The starting design is an 87-residue minibinder that lays its first and fourth helices across a largely helical surface of its target, a CsoR family transcriptional regulator from Eubacteriales.

Target sequence: MNQEEGCTCRHKHREVTEERGLMNRLNRIEGQIRGIKSMVEDERYCVDIITQVAAVQAALNSFNKVLLERHIKSCVVDDIRRGDSDATVEELCRTLQKMMK

Starting binder: MNIEIILDAIQTVTNDFVGYDKEITAILDKIRDVGAGEGEEADKELRKLIEEFLKLAEKKLKGQPPEIAKRAMKLFRRMFERYMENR

Predicted complex (target, then binder):
Amino acid sequence: MNQEEGCTCRHKHREVTEERGLMNRLNRIEGQIRGIKSMVEDERYCVDIITQVAAVQAALNSFNKVLLERHIKSCVVDDIRRGDSDATVEELCRTLQKMMK
Amino acid sequence: MNIEIILDAIQTVTNDFVGYDKEITAILDKIRDVGAGEGEEADKELRKLIEEFLKLAEKKLKGQPPEIAKRAMKLFRRMFERYMENR
Repeated sequence: MNQEEGCTCRHKHREVTEERGLMNRLNRIEGQIRGIKSMVEDERYCVDIITQVAAVQAALNSFNKVLLERHIKSCVVDDIRRGDSDATVEELCRTLQKMMK
Repeated sequence: MNIEIILDAIQTVTNDFVGYDKEITAILDKIRDVGAGEGEEADKELRKLIEEFLKLAEKKLKGQPPEIAKRAMKLFRRMFERYMENR
């Protein structure tokens, strides 16, 4: 039991299958990072290393999109239905702005 | 991660309240295509497409309680405002 009664969306439990999917994505990204380390140790051509870095950035962006989708489906939609949405809308907008950087 | 994350967010909210809708998806796809361009003509077309989206979304939300529809429409407008500000 990891959440208090009446807790905000900040404290929601993740479903087991959702957690598994997130961890699978992170495990793949971890492997990609290890591959980049090996390329640096092997003194591989810089352009090849940069290409792999771009792939990791894309994978991290994809991970962020999954997290954002879940946040919208659980917290944002719930707050719109309850009428408690102004703060949530502003937080979403700030989060989107961070993700654009 | 670029400006298109906002359009993805709009799609997600729409799907949750309306379900998958071919017409709404088509408008969002046009917005993605035109948004890749720059200049005054692109901005003018985007504003037109955004108005089309808002009219259609409001129509599709008639099955929701009026207060929920109003809040969802407010969110759509805020997110498109951010999209136009940051493109």

Helix 1 runs from the target's Met99 and Met100 past Leu96 and Ile72 to Val77 and Arg81. Helix 4 covers the target's Ile80, Val89 and Cys93 and forms salt bridges with its Asp86 and Glu90. All structures and outcomes here are computed predictions, unconfirmed by experiment.

## Step 1: Position 13

The first change is valine 13 to glutamate, in helix 1, where the valine just grazes the target's Ile72. The variant ranks far worse, so the start remains the running best. No reliable bound arrangement emerges, possibly because a charge is costly beside this hydrophobic patch.

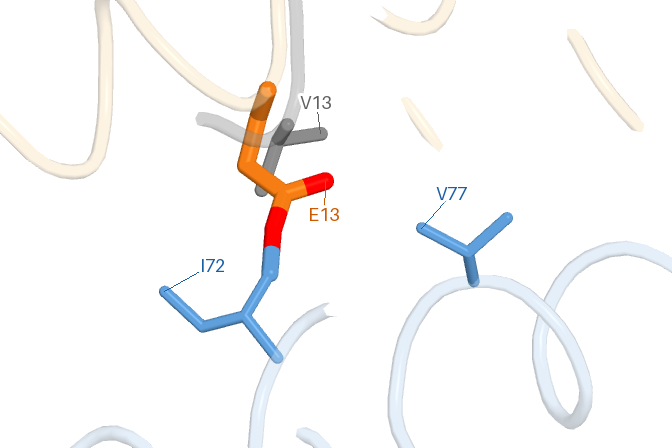
Valine 13 (gray) to glutamate (orange), with the target's Ile72 and Val77 in blue. These views use one predicted model apiece and draw its polar contacts as dashes; a bond that most other predictions lack is treated as absent in the text.

## Step 2: Position 16

Changing aspartate 16 to glutamate lengthens a helix 1 side chain that rests on the target's Val77. Predicted binding is stronger, and the change is kept. Glu16 contacts the target's Lys73 as well as Val77 and, in this model, makes a hydrogen bond involving backbone with its Arg81. The extra reach probably helps, as may glutamate's greater liking for helices.

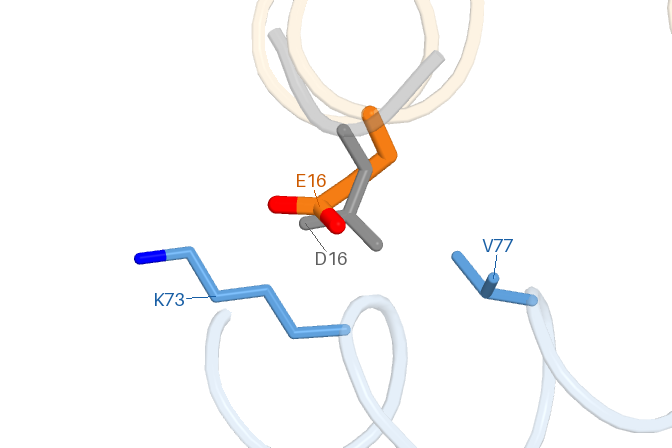
Aspartate 16 to glutamate, beside the target's Lys73 and Val77.

## Step 3: Positions 5 and 72

Next come isoleucine 5 to proline and alanine 72 to valine. Ile5, early in helix 1, touches the target's Lys65, Leu68, Leu96 and Met99, while Ala72 in helix 4 scarcely reaches its Ile80. The pair ranks better and becomes the running best.

Pro5 sits against the target's Met99 and Met100, and Val72 against its Ile80. The binder's Asn2 gains a backbone-to-backbone hydrogen bond with target Met100, although binder Ile3, Leu75 and Asn86 each lose a contact. Proline may reseat the helix tip while valine fills a gap, but this step cannot divide the credit.

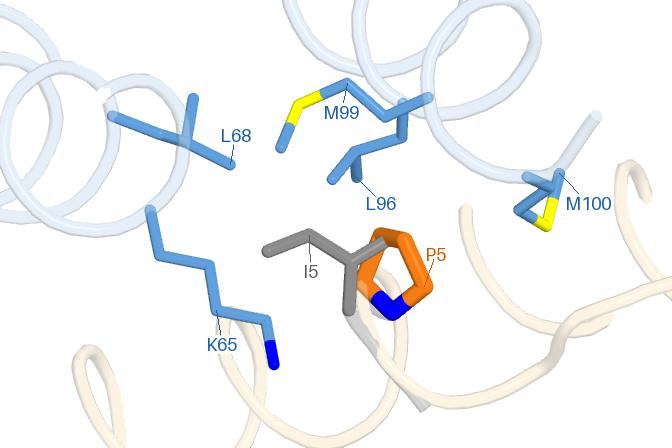
Isoleucine 5 to proline, among the target's Lys65, Leu68, Leu96, Met99 and Met100.

## Step 4: Position 6

Next door, isoleucine 6 to leucine alters a residue that brushes the target's Leu96 and Met100. The result is a predicted gain, and Leu6 carries forward. It touches the same pair just as lightly, so contacts do not explain the difference. Leucine may simply suit the helix better than a beta-branched residue.

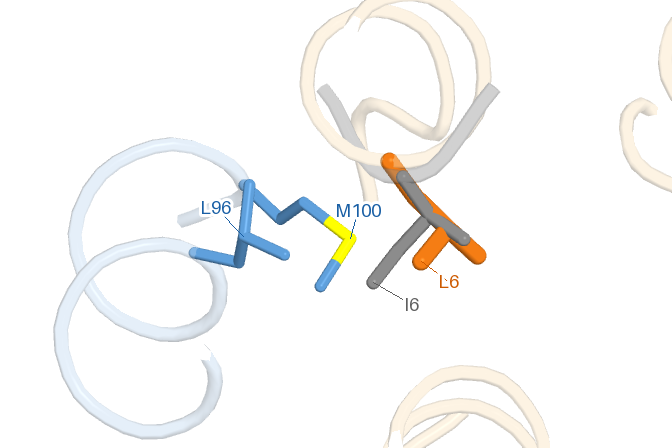
Isoleucine 6 to leucine, near the target's Leu96 and Met100.

## Step 5: Positions 9 and 86

This step combines alanine 9 to arginine with asparagine 86 to histidine. Ala9 in helix 1 lies against the target's Leu96, and Asn86, late in helix 4, skims its Gln97. Predicted affinity is far lower, and both changes are dropped.

Arg9 reaches the target's Leu68, Ile72 and Leu96 and hydrogen-bonds to its Thr95 and Leu92 backbone; His86 bonds to target Gln97. Wedging a large, charged group among hydrophobic residues plausibly costs more than these bonds repay, though neither change is isolated.

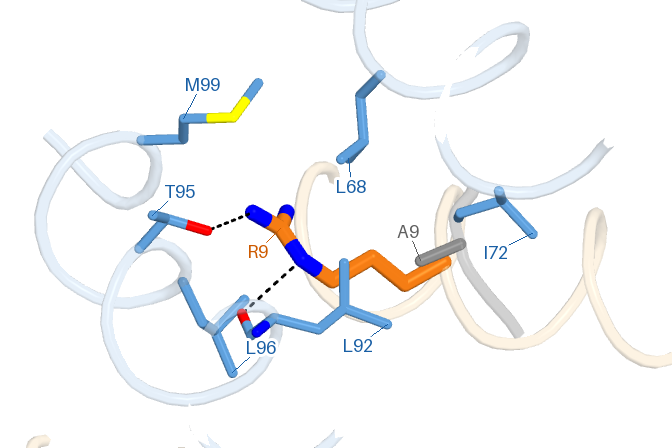
Alanine 9 to arginine, with the target's Leu68, Ile72, Leu92, Thr95 and Leu96.

## Step 6: Position 82

In helix 4, arginine 82 to histidine replaces a residue that salt-bridges the target's Glu90 and touches its Cys93. The change is predicted to be neutral, so arginine stays. His82 lies against the target's Cys93 and Gln97, and new packing here and elsewhere may offset the lost bridge.

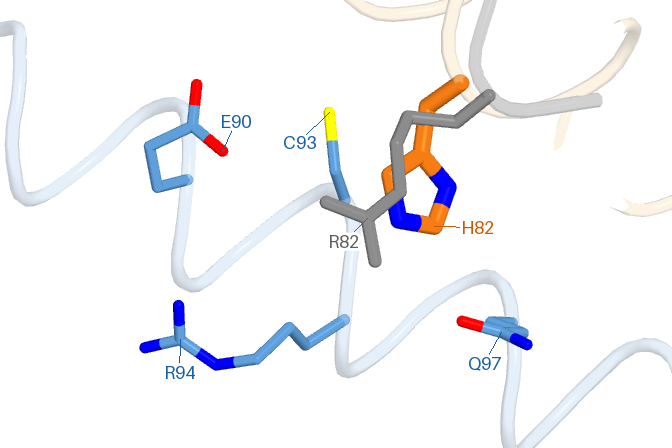
Arginine 82 to histidine, facing the target's Glu90, Cys93 and Gln97.

## Step 7: Positions 9 and 17

Two helix 1 residues grow: alanine 9 to leucine and phenylalanine 17 to tryptophan. Ala9 meets the target's Leu96, and Phe17 covers its Val77, Ile80 and Arg81. A large predicted loss follows. Leu9 adds the target's Ile72 and Leu92, while Trp17 keeps the old ring's partners. Either larger side chain could crowd an already snug fit.

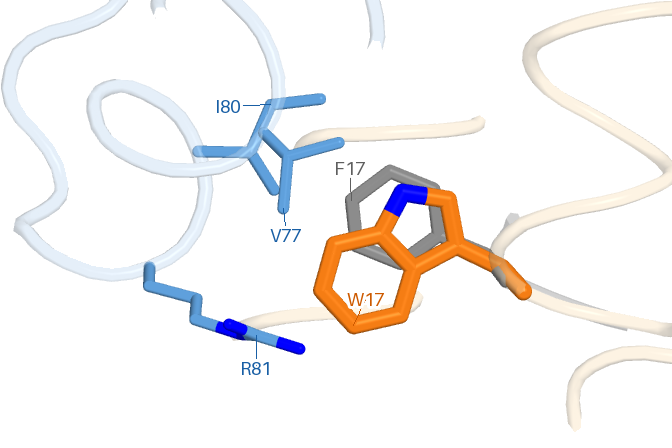
Phenylalanine 17 to tryptophan, against the target's Val77, Ile80 and Arg81.

## Step 8: Position 5

Proline 5 to leucine swaps the ring resting on the target's Met99 and Met100 for a longer side chain. It ranks far worse. Leu5 touches the target's Lys65 and Met99, and the binder's Ala9 loses contact with target Leu96. This suggests that compact proline helps helix 1 settle into place.

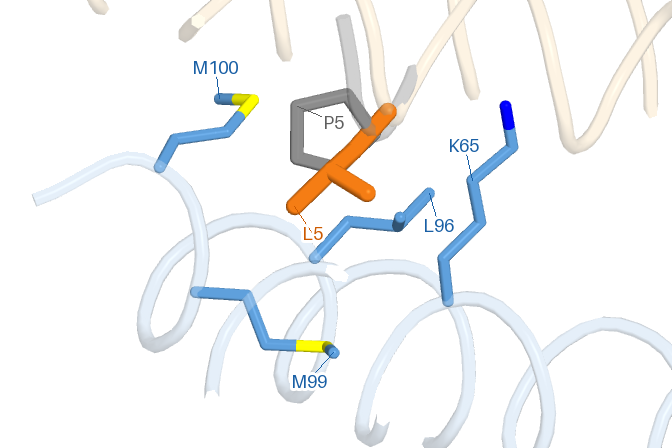
Proline 5 to leucine, with the target's Lys65, Leu96, Met99 and Met100.

## Step 9: Position 25

Over in helix 2, threonine 25 to isoleucine changes a residue with no lasting target contact. Predicted binding is about the same, and the running best stands. Ile25 also stays off the interface, which probably explains why.

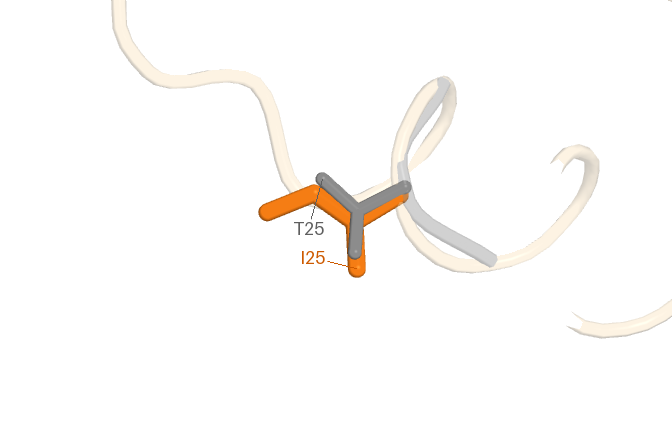
Threonine 25 to isoleucine, with no target residue close enough to draw.

## Step 10: Positions 8 and 13

Back in helix 1, aspartate 8 to glutamate accompanies valine 13 to tryptophan. Asp8 forms a salt bridge with the target's Lys65, and Val13 lightly touches its Ile72. The design ranks far worse and cannot be placed on the target with confidence. Tryptophan's bulk seems the likelier cause, though Glu8 may contribute.

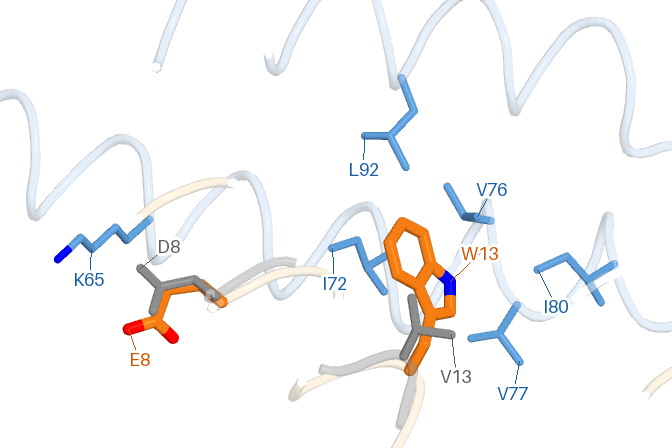
Valine 13 to tryptophan and aspartate 8 to glutamate, near the target's Lys65, Ile72, Val76 and Val77.

## Step 11: Position 12

Threonine 12 to valine trades a hydroxyl for a methyl where helix 1 meets the target's Ile72 and Lys73. Predicted affinity holds level, and threonine stays. Val12 keeps both contacts and adds the target's Glu69, so shape seems to matter more here than the hydroxyl.

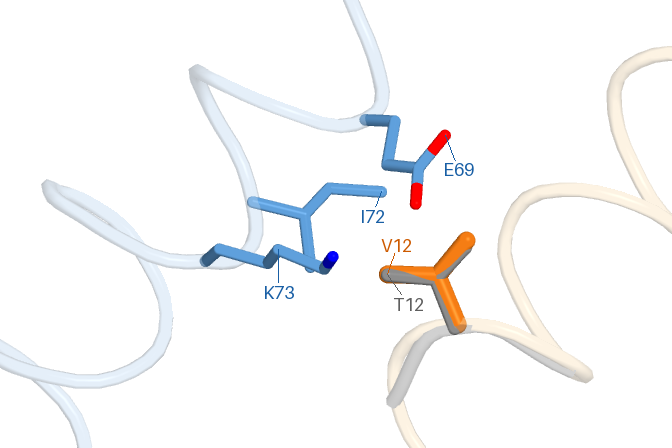
Threonine 12 to valine, beside the target's Glu69, Ile72 and Lys73.

## Step 12: Position 75

Leucine 75 to aspartate alters a helix 4 residue nestled against the target's Val89 and Leu92. The change is predicted to be deleterious. Asp75 touches the target's Ile80 and Val89 but loses Leu92. Although the binder's Arg71 and Arg78 gain polar contacts, a carboxylate on this greasy surface probably outweighs them.

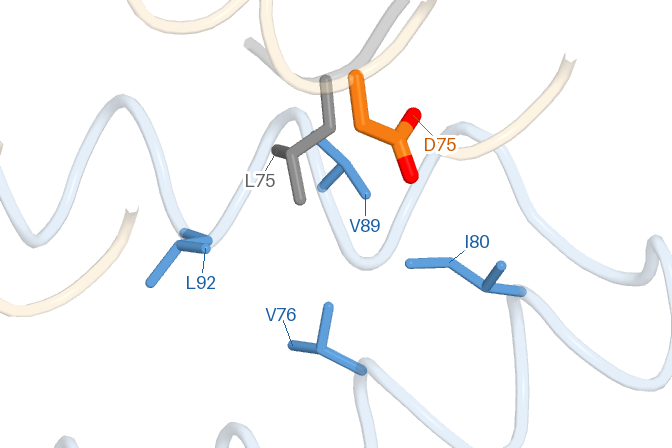
Leucine 75 to aspartate, among the target's Val76, Ile80, Val89 and Leu92.

## Step 13: Positions 2 and 6

Near the amino terminus, asparagine 2 to tryptophan joins leucine 6 to valine. Asn2, in a loop, leans on the target's Met100 and shares a backbone hydrogen bond with it; Leu6 grazes target Leu96 and Met100. Predicted binding is much weaker. Trp2 keeps the packing without the bond, and Val6's contacts stay faint. The lost bond, the return of beta-branching, or both may be responsible.

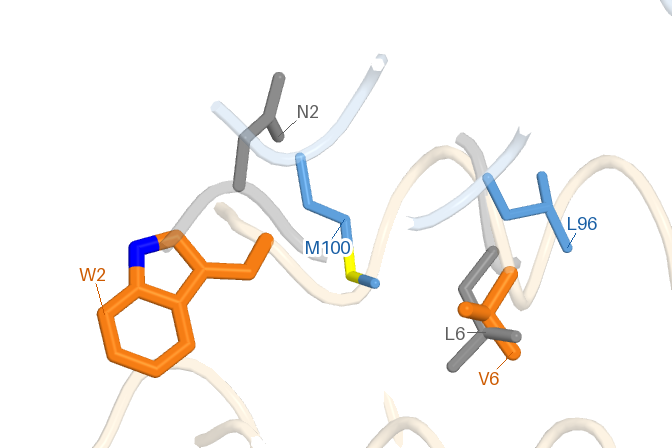
Asparagine 2 to tryptophan and leucine 6 to valine, by the target's Leu96 and Met100.

## Step 14: Positions 10 and 71

Here the changes are isoleucine 10 to threonine and arginine 71 to glycine. Ile10 in helix 1 has no consistent target partner, whereas Arg71 in helix 4 touches the target's Ile80 and Gly83 and hydrogen-bonds to the former's backbone. The ranking is essentially unchanged, and neither is kept. Thr10 remains out of contact and Gly71 hardly reaches target Ile80, suggesting that the arginine's contacts are dispensable.

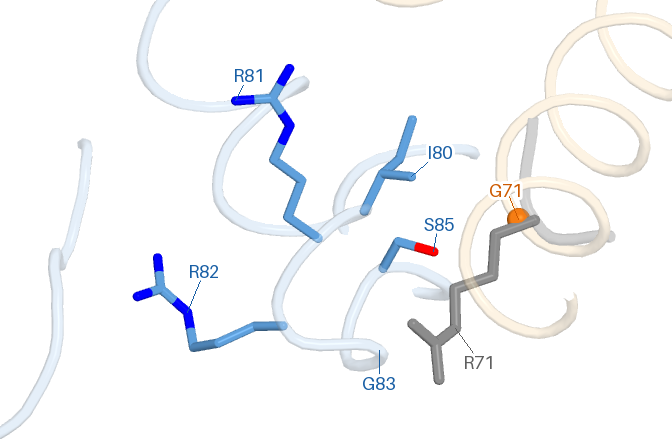
Arginine 71 to glycine, near the target's Ile80, Arg81 and Gly83.

## Step 15: Position 75

Leucine 75 to glutamine puts an uncharged polar group where leucine meets the target's Val89 and Leu92. Predicted affinity is lower. Of those two partners, Gln75 retains only Val89. Together with the aspartate result, this points to a need for hydrophobic packing that reaches the target's Leu92.

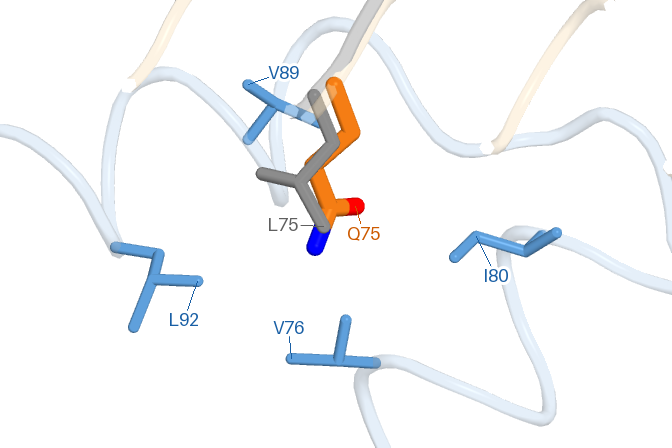
Leucine 75 to glutamine, with the target's Val76, Ile80, Val89 and Leu92.

## Step 16: Positions 6 and 82

Two aromatic rings enter with leucine 6 to phenylalanine and arginine 82 to tyrosine. Leu6 skims the target's Leu96 and Met100, while the binder's Arg82 engages target Glu90 and Cys93. The combination ranks worse.

Phe6 presses against the target's Cys93, Leu96 and Met100, and Tyr82 exchanges the salt bridge for a hydrogen bond to target Gln97. The binder's Asn2 loses its backbone bond, so added bulk may disturb the helix tip, though neither ring can be singled out.

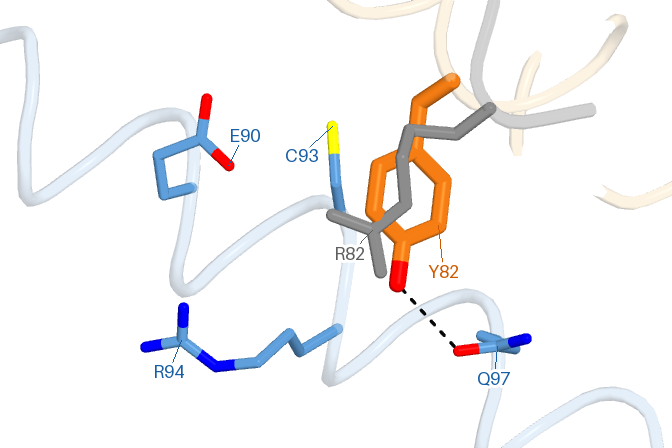
Arginine 82 to tyrosine, facing the target's Glu90, Cys93 and Gln97.

## Step 17: Positions 17 and 68

Phenylalanine 17 to leucine is paired with isoleucine 68 to aspartate. Phe17 spans the target's Val77, Ile80 and Arg81, the last of which Ile68 also touches from helix 4. The outcome is a predicted loss. Leu17 only brushes target Val77 and Arg81, while Asp68 keeps its contact. Thinner hydrophobic cover, from either change, is a likely cause.

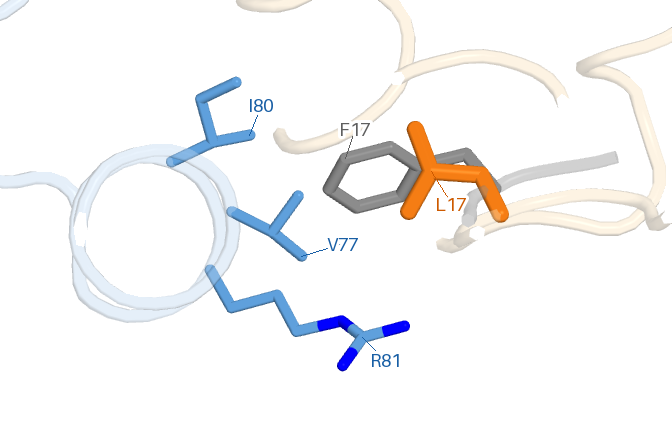
Phenylalanine 17 to leucine, beside the target's Val77, Ile80 and Arg81.

## Step 18: Position 8

Aspartate 8 to asparagine removes the helix 1 charge that pairs with the target's Lys65. This is predicted to be neutral, and aspartate stays. Asn8 still lies against the lysine without the salt bridge, implying that the charge pair adds little.

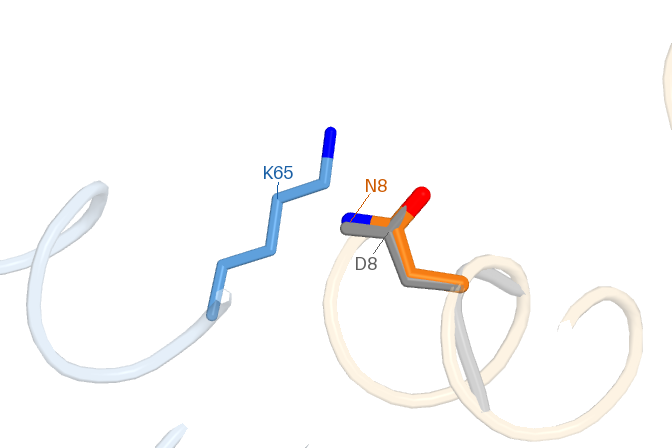
Aspartate 8 to asparagine, next to the target's Lys65.

## Step 19: Positions 82 and 83

Neighbors in helix 4 change together: arginine 82 to methionine and tyrosine 83 to threonine. The arginine contacts the target's Glu90 and Cys93, and the tyrosine just reaches its Met100. The variant ties with the running best, which stays. Met82 spreads over the target's Cys93, Leu96, Gln97 and Met100, and Thr83 also meets that methionine. Packing may again make up for the missing salt bridge.

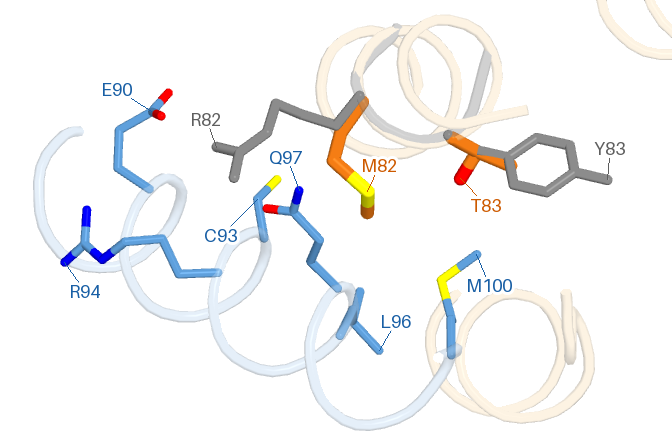
Arginine 82 to methionine and tyrosine 83 to threonine, with the target's Glu90, Cys93, Leu96, Gln97 and Met100.

## The overall best

The best design dates from step 4 and ranks far better than the start. It carries isoleucine 5 to proline, isoleucine 6 to leucine, aspartate 16 to glutamate and alanine 72 to valine, and its interface is predicted with confidence.

Final binder: MNIEPLLDAIQTVTNEFVGYDKEITAILDKIRDVGAGEGEEADKELRKLIEEFLKLAEKKLKGQPPEIAKRVMKLFRRMFERYMENR

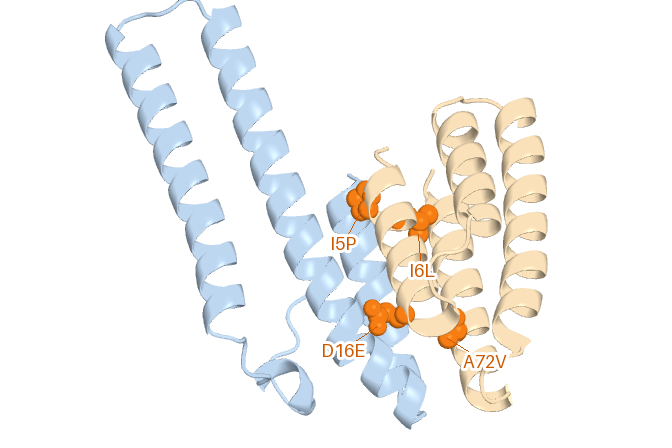
The final complex, with the target pale blue, the binder pale orange and side chains that differ from the start as orange spheres.

## What this target wants

The predictions favor a close, mostly hydrophobic fit along helices 1 and 4. Near the target's Met99 and Met100, they prefer proline at binder position 5, leucine at 6 and an intact backbone hydrogen bond from position 2. Around the target's Val77 and Ile80, they favor glutamate at 16 and, on evidence from paired changes, phenylalanine at 17 and valine at 72. Position 75 does best with hydrophobic leucine against the target's Val89 and Leu92.

Binder positions 9 and 13 appear best left as alanine and valine: every variant with bulk or charge there ranks far worse, though most carry a second change. Polar residues at 75 are also worth avoiding. There is more freedom at 8, 12, 71 and 82, where a polar group can go without a predicted loss. Extra contacts alone are a poor guide, and the predictions favor side chains that match the space and chemistry available.